The target was a dienelactone hydrolase family protein from Methylobacterium organophilum, possibly a single domain of it.

Target sequence: MPPSRLPGTLLFVTDIHGEPSECGFPPDDSIDRCIFLRLADLCGRPTLSGEALHAHLVQENGLGAAIDTLCGFGGDRLYGLGFSAGGTVLWRAVAKGLRLHALVCVSSTRLRYETSPLPIPTQMFWGSHDPHRPDEAWNAAVPTRSRTYPGRDHAFYREDWPDADSALRRDVAEAFASGPHGLAGTA

The starting design was a 65-residue minibinder: MKRTKIEPTSGPIIAYIASMKKRAGKYYPEIKQVTKKDGIYLEVYEVNKKTKEPKLILTILIKKN

This is the structural model for those sequences.
């Protein structure tokens, strides 16, 4: 994708534990606006959180409901960012027809069951101490790019995302930037 | 807070778009409900304050026929 001359919209899907920080995101050069989407809202259970929400997503097909809701979204230039189960539902919605220009997933470990790349650029971020992180073969074959942070656990983004100077914040901003280092530049 | 809206995403999107108009200073949001053959959609526009030109930024299917 060439450097964008048109504004873009980021669909930012949170994990089961709450809302993401809004601290100065998205970057100005390719994405003009961010729409924060809670998993609880996407699956139609807005009062659920934590373990109750997790149980609904896994045992009562709440994941399927959230995926279907996302498949009803459209727009001219949509991008996706998802934490944990948020990245999983975004990925699967793209596989079912949601049109995104690029997708970034952080700690979305259920993607270890996906065997085929998406038809769009994708970037994965993992902690090395996340026991459910997909192996190196998966990361070489399924996403466009991946990076694993040494010493980080599954939930590392909860501390790193609010920190504007964290490696995660910089790497996600780069993934969505125009030019050769962004996801669109790697296609 | 208004997290009990009937549509999974409409409340947060409307609030964010309204807030963006205040922050940007150059644009304001408009939301239209549009009936198409396959269903009912919300269309979210960003409108330039000077030129009044709208730009469609997001569509949301809210009812499937």
């Amino acid at each position: 994708m060439p450097p964008s001359r048109l504004p873009g919209t980021l669909l930012f899907v949170t994990d089961i534990h709450g809302e993401p920080s809004e601290c100065g995101f998205p970057p100005d050069d390719s994405i003009d606006r961010c729409i924060f989407l809670r998993l609880a809202d996407l699956c139609g259970r807005p009062t659920l959180s934590g373990e109750a929400l997790h149980a609904h997503l896994v045992q009562e097909n709440g994941l399927g409901a959230a995926i279907d809701t996302l498949c009803g979204f459209g727009g001219d230039r949509l991008y996706g960012l998802g934490f944990s189960a948020g990245g999983t539902v975004l990925w699967r919605a793209v596989a079912k027809g949601l049109r995104l220009h690029a997708l970034v997933c952080v700690s979305s470990t259920r993607l270890r069951y996906e065997t085929s790349p998406l038809p769009i650029p994708t970037q994965m971020f993992w902690g090395s101490h996340d026991p459910h992180r997909p192996d190196e073969a998966w990361n070489a074959a399924v996403p466009t790019r991946s990076r694993t942070y040494p010493g980080r656990d599954h939930a590392f983004y909860r501390e790193d995302w609010p920190d504007a100077d964290s490696a995660l914040r910089r790497d996600v901003a780069e993934a969505f930037a125009s030019g050769p280092h962004g996801l669109a530049g790697t296609a | 807070m208004k997290r009990t809206k009937i549509e999974p995403t409409s409340g947060p999107i409307i609030a964010y778009i309204a807030s963006m108009k205040k922050r940007a200073g150059k644009y304001y949001p408009e939301i239209k409900q549009v009936t198409k053959k396959d269903g009912i959609y919300l269309e979210v526009y960003e409108v330039n304050k000077k030129t009044k030109e709208p730009k469609l930024i997001l569509t949301i299917l809210i009812k499937k026929n």

The target's site included a strand running from Arg33 to Leu37 and a loop where Phe73 sat among glycines. The binder's fifth strand hydrogen-bonded to Gly72 and Gly74, while its Glu46 formed a salt bridge with Arg33. All structures here were computer models, and every effect on binding was predicted from them rather than measured.

Each variant carried mutations in the binder and was compared with the baseline, the best design up to that point.

## Variant 1: T59L

With T59L, predicted affinity decreased sharply. The binder's fifth-strand Thr59 had made both a backbone-to-backbone hydrogen bond and a second hydrogen bond to the backbone of target Gly74. The variant could not be placed reliably. Leucine has no hydroxyl, so losing that second bond was a plausible cause.

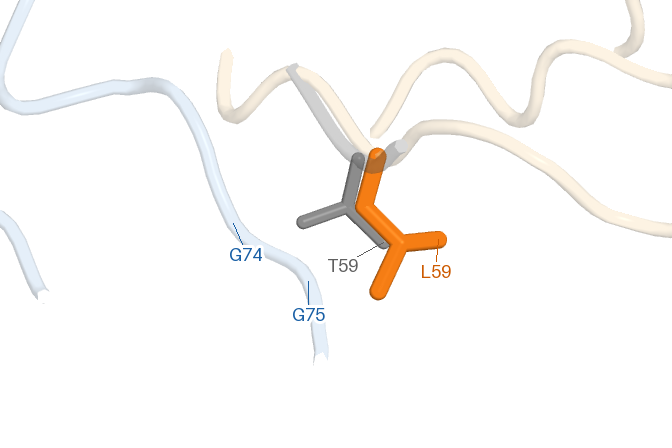
T59L beside target Gly74 and Gly75, with the old side chain gray, the new one orange and target residues blue. Here and below, any dashes link polar atoms that lie close in one sampled model; the text goes by what most predictions agree on, which may be fewer bonds.

## Variant 2: L56N and L58Q

L56N and L58Q together ranked far worse. On the same binder strand, Leu56 had grazed target Asp76, and Leu58 had lightly touched a largely hydrophobic patch including Leu11, Ile35, Phe73 and Leu78. No dependable binding mode emerged. Polar amides may have suited this surface poorly, but neither mutation could be blamed alone.

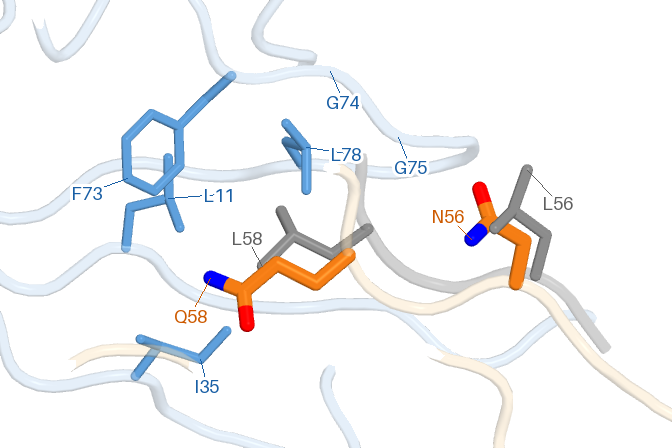
L56N and L58Q laid onto the earlier pose, near target Leu11, Ile35, Phe73 and Leu78.

## Variant 3: L61I

L61I was expected to hurt binding. The binder's Leu61 had rested against target Gly72 and shared a backbone hydrogen bond with it; with isoleucine, the placement became uncertain. Branching closer to the backbone perhaps disturbed that fit.

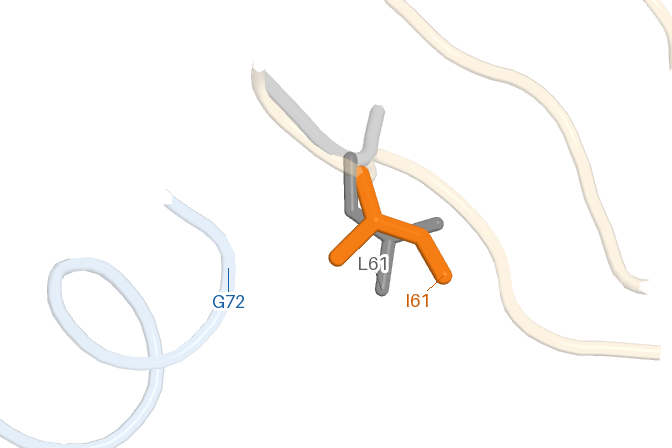
L61I beside target Gly72.

## Variant 4: L58E

Predicted binding was greatly reduced by L58E. The leucine's light contacts with target Leu11, Ile35, Phe73 and Leu78 gave way to an unreliable model. Burying a negative charge among such side chains would probably be costly.

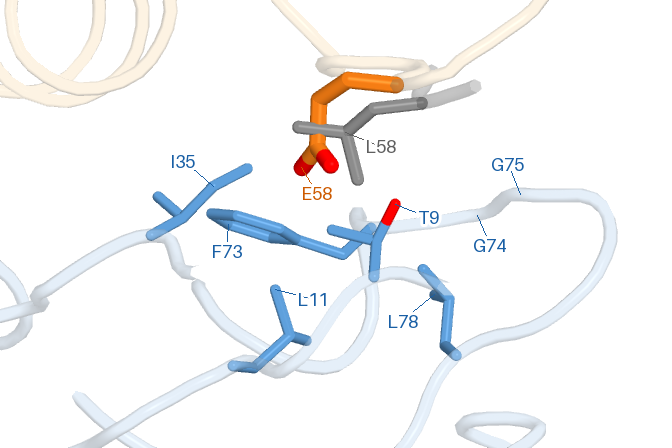
L58E laid onto the earlier pose, near target Leu11, Ile35, Phe73 and Leu78.

## Variant 5: M20I and L58Q

The pairing of M20I with L58Q ranked much worse. Met20, in a binder loop, had only brushed target Arg33, and the new complex was too uncertain to interpret. Glutamine at 58, shared with variant 2, was the likelier culprit, though it had not been isolated.

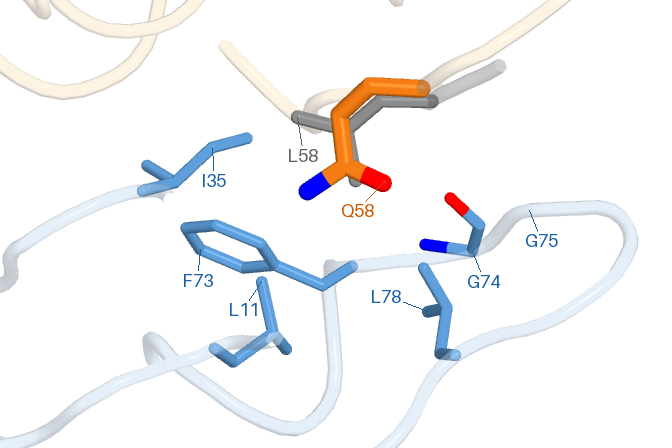
L58Q laid onto the earlier pose, near target Ile35, Phe73 and Leu78.

## Variant 6: L58P

L58P caused a large drop in predicted affinity, and no convincing arrangement replaced the leucine's contacts. Proline is nonpolar, but it lacks a backbone NH and may have distorted the strand just before binder Thr59.

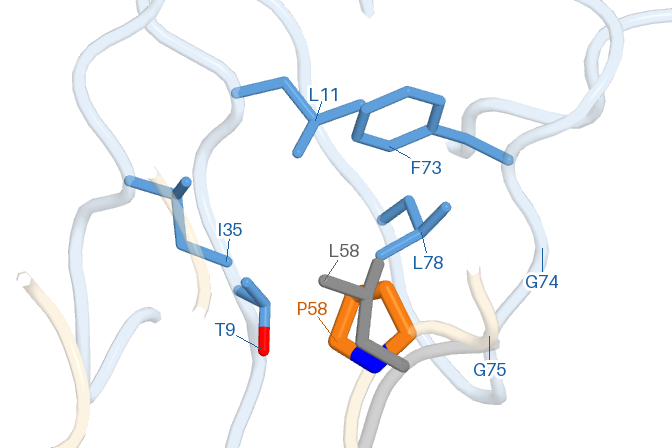
L58P laid onto the earlier pose, near target Thr9, Ile35 and Phe73.

## Variant 7: A15G

With A15G, predicted binding improved. Ala15, on the binder's second strand, had made no consistent target contact. Glycine lightly touched target Ile35 and Phe36, and the binder shifted position. Removing the methyl group may have allowed a closer fit, since such faint contacts explained little by themselves. This became the baseline.

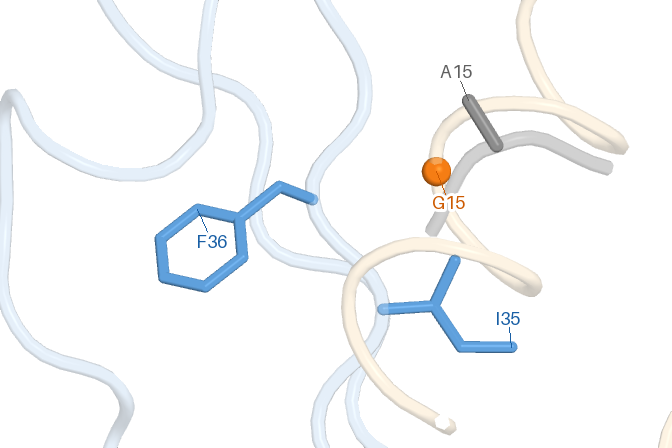
A15G near target Ile35 and Phe36, with the old binder laid onto the new pose.

## Variant 8: L58N

L58N ranked far below the new baseline. In the shifted pose, binder Leu58 had packed against target Phe73 and Leu78, whereas asparagine gave no trustworthy complex. A small polar amide was probably a poor substitute between those hydrophobic partners.

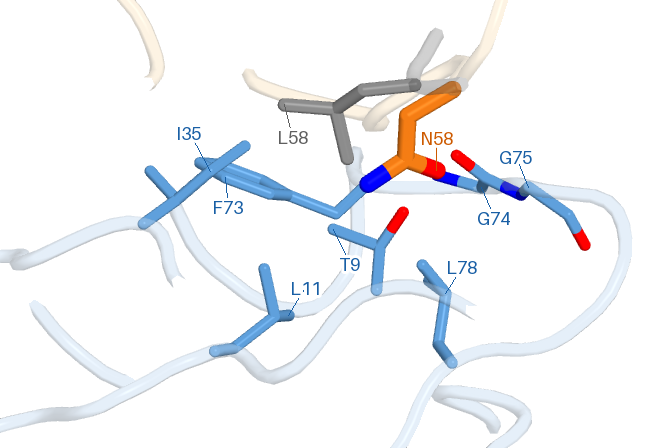
L58N laid onto the earlier pose, near target Ile35, Phe73 and Leu78.

## Variant 9: Y16P

Y16P left predicted binding essentially unchanged. The binder's second-strand Tyr16 had leaned on target Ile35, and proline reached both Ile35 and Leu37. The pose moved, however, and binder Pro12 lost its packing on target Phe73. Gain and loss may have cancelled, and the mutation was not kept.

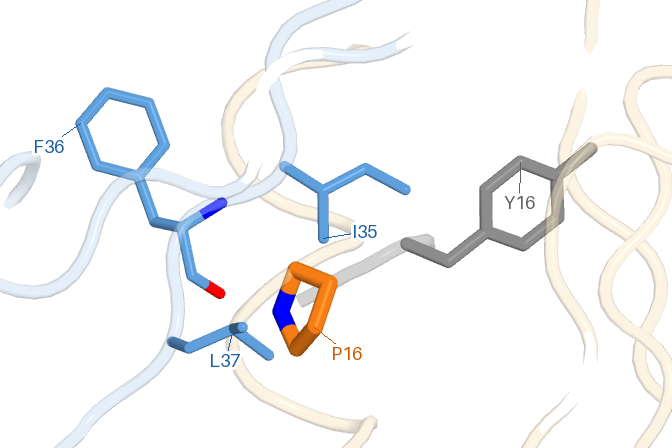
Y16P beside target Ile35, Phe36 and Leu37.

## Variant 10: L58Y

Predicted affinity fell steeply with L58Y. Where leucine had met target Phe73 and Leu78, tyrosine yielded no reliable placement. Its bulk or its polar hydroxyl could have been responsible, and this variant could not distinguish the two.

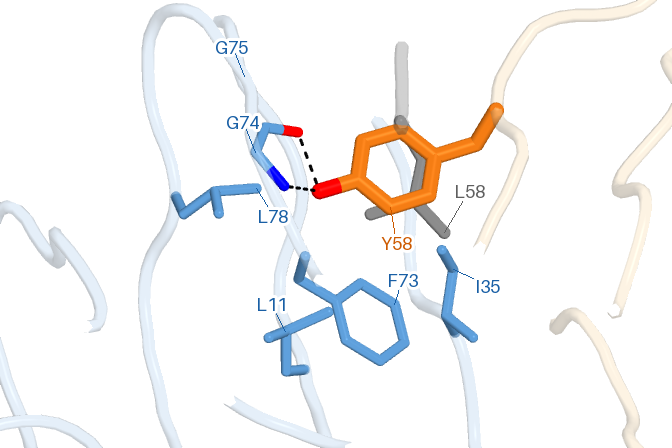
L58Y near target Leu11, Ile35, Phe73 and Leu78.

## Variant 11: L58Q

On its own, L58Q was expected to hurt binding severely. Leucine's packing on target Phe73 and Leu78 again gave way to an uncertain model. Although the baseline had changed, this suggested that glutamine was enough to account for variants 2 and 5.

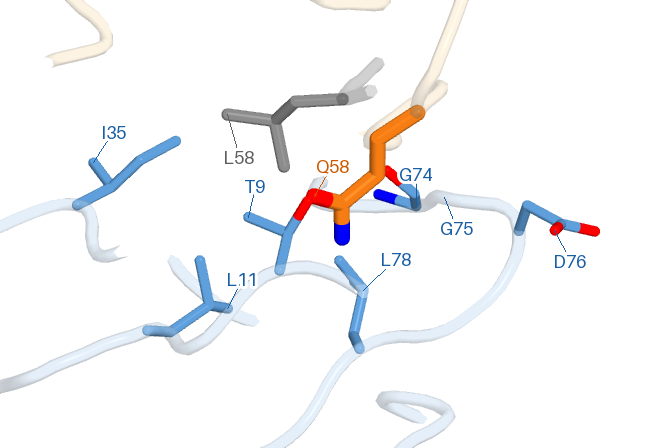
L58Q laid onto the earlier pose, near target Leu11, Ile35 and Leu78.

## Variant 12: I60F

I60F ranked worse. The binder's fifth-strand Ile60 had packed on target Phe73, and phenylalanine kept that contact while adding Thr69. Elsewhere, binder Leu58 lost target Leu78, and binder Arg23 lost its hydrogen bond to the backbone of target Asp32. The larger ring apparently cost more than it gained.

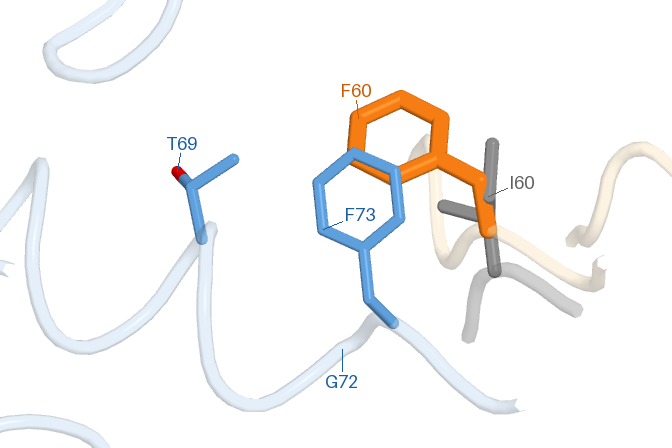
I60F beside target Thr69, Gly72 and Phe73.

## Variant 13: L58F

L58F greatly increased predicted affinity. Leucine had packed against target Phe73 and Leu78, while phenylalanine engaged Thr9, Ile35 and Phe73. The binder shifted, bringing its Met1, Arg3 and Ile6 onto target Phe25, Phe36 and Ile35, respectively. In exchange, it gave up the packing of Pro12 on Phe73 and Tyr16 on Ile35, along with the Arg23 hydrogen bond to Asp32.

The ring seemed to fill the hydrophobic patch better. Since the patch accepted phenylalanine, tyrosine's problem had probably been its hydroxyl. L58F joined A15G in the baseline.

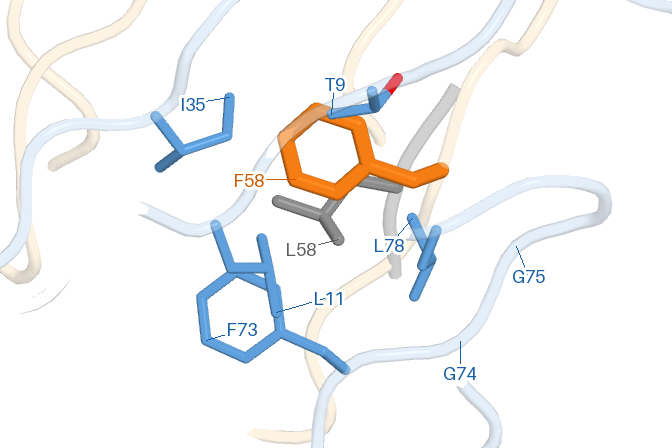
L58F among target Thr9, Ile35, Phe73 and Leu78.

## Variant 14: S19L and M20P

Together, S19L and M20P were expected to help. In this binder loop, Ser19 had only skimmed target Phe25, Asp32 and Arg33, whereas leucine packed on Arg33. Proline retained Met20's packing on target Phe25 and Asp32, but lost Pro27, Asp28 and a backbone hydrogen bond with Asp32. Binder Met1 and Ala18 gained contact with target Phe36, and binder Arg3 formed a salt bridge with target Glu19.

Added packing and a stiffer loop may both have contributed, but their effects were not separated. Both mutations were carried forward.

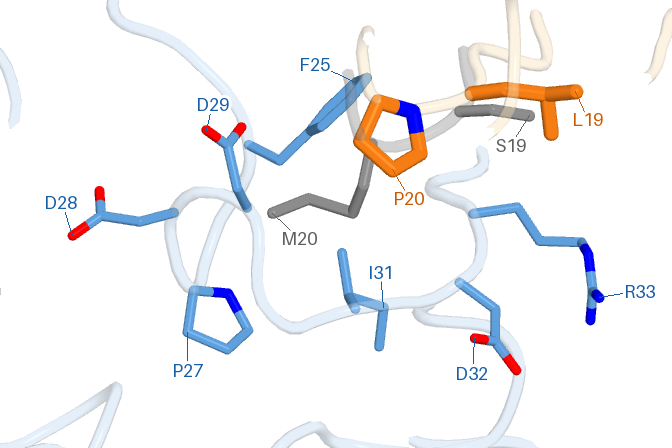
S19L and M20P near target Phe25, Asp32 and Arg33.

## Variant 15: M1G and R23P

M1G combined with R23P reduced predicted binding. Binder Met1 had packed on target Phe25 and Phe36. Arg23, in the binder's helix, had made packing, a salt bridge and a hydrogen bond with target Asp32, despite lying near the positive charges of target Arg5 and Arg33. Neither replacement held a steady contact.

Binder Ile6 and Ala18 also lost packing, and new contacts from its Arg3 and Pro20 apparently did not compensate. Either mutation, or both, could have caused the decline.

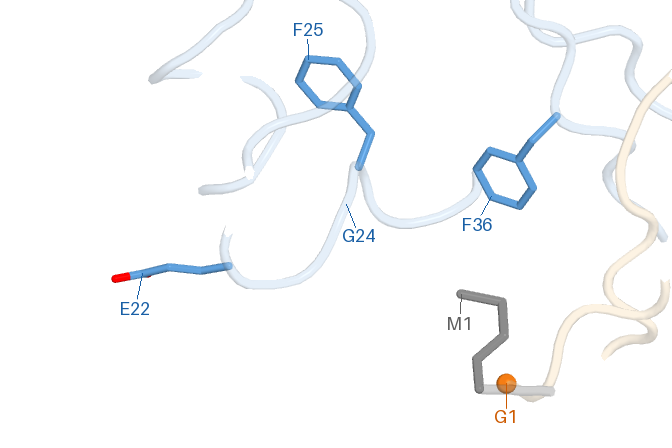
M1G near target Glu22, Phe25 and Phe36.

## Variant 16: G15A and T59E

The combination of G15A and T59E ranked worse. Binder Gly15 had grazed target Phe36 and Leu37, and alanine packed on Leu37. Glutamate kept the backbone-to-backbone bond with target Gly74 but lost threonine's second hydrogen bond. Binder Ile14, Ala18 and Phe58 lost packing on target Phe73, Phe25 and Thr9, respectively. The result agreed with variants 1 and 7, although it could not apportion the loss.

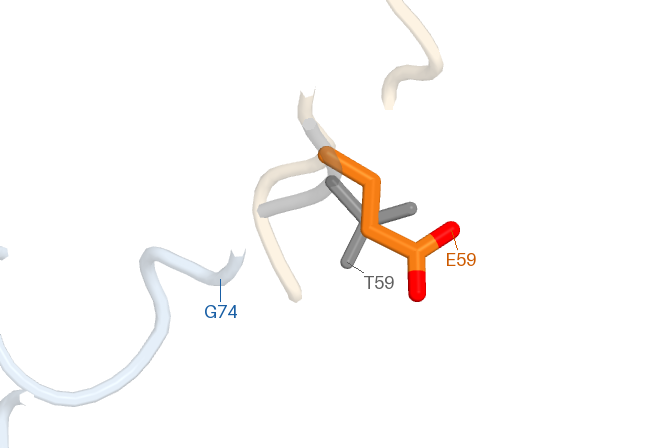
T59E beside target Gly74.

## What the target wants

The best design was variant 14, carrying A15G, S19L, M20P and L58F. It ranked far better than the start, and its interface was modelled with confidence.

Final sequence: MKRTKIEPTSGPIIGYIALPKKRAGKYYPEIKQVTKKDGIYLEVYEVNKKTKEPKLIFTILIKKN

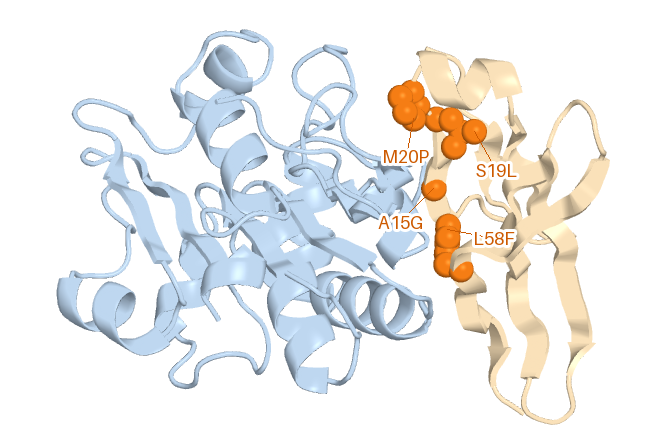
The final complex, with the target pale blue, the binder pale orange and side chains that differ from the start as orange spheres.

The predictions favored two sets of backbone hydrogen bonds: binder Thr59 and Leu61 with target Gly74 and Gly72, and binder Tyr16 and Ala18 with target Phe36 and Cys34. Between them, binder position 58 mattered most, preferring phenylalanine against target Thr9, Ile35 and Phe73. Polar or charged side chains there, including tyrosine, were strongly disfavored, as was proline.

Nearby on the binder, the predictions favored hydroxyl-bearing threonine at 59, isoleucine over phenylalanine at 60, and leucine over isoleucine at 61. They preferred glycine to alanine at 15, and Leu19 with Pro20 as a pair. The modelled interface also included salt bridges from binder Arg3, Arg23 and Glu46 to target Glu19, Asp32 and Arg33. Finally, the predictions argued against removing both Arg23 and the hydrophobic Met1, which covered target Phe25 and Phe36.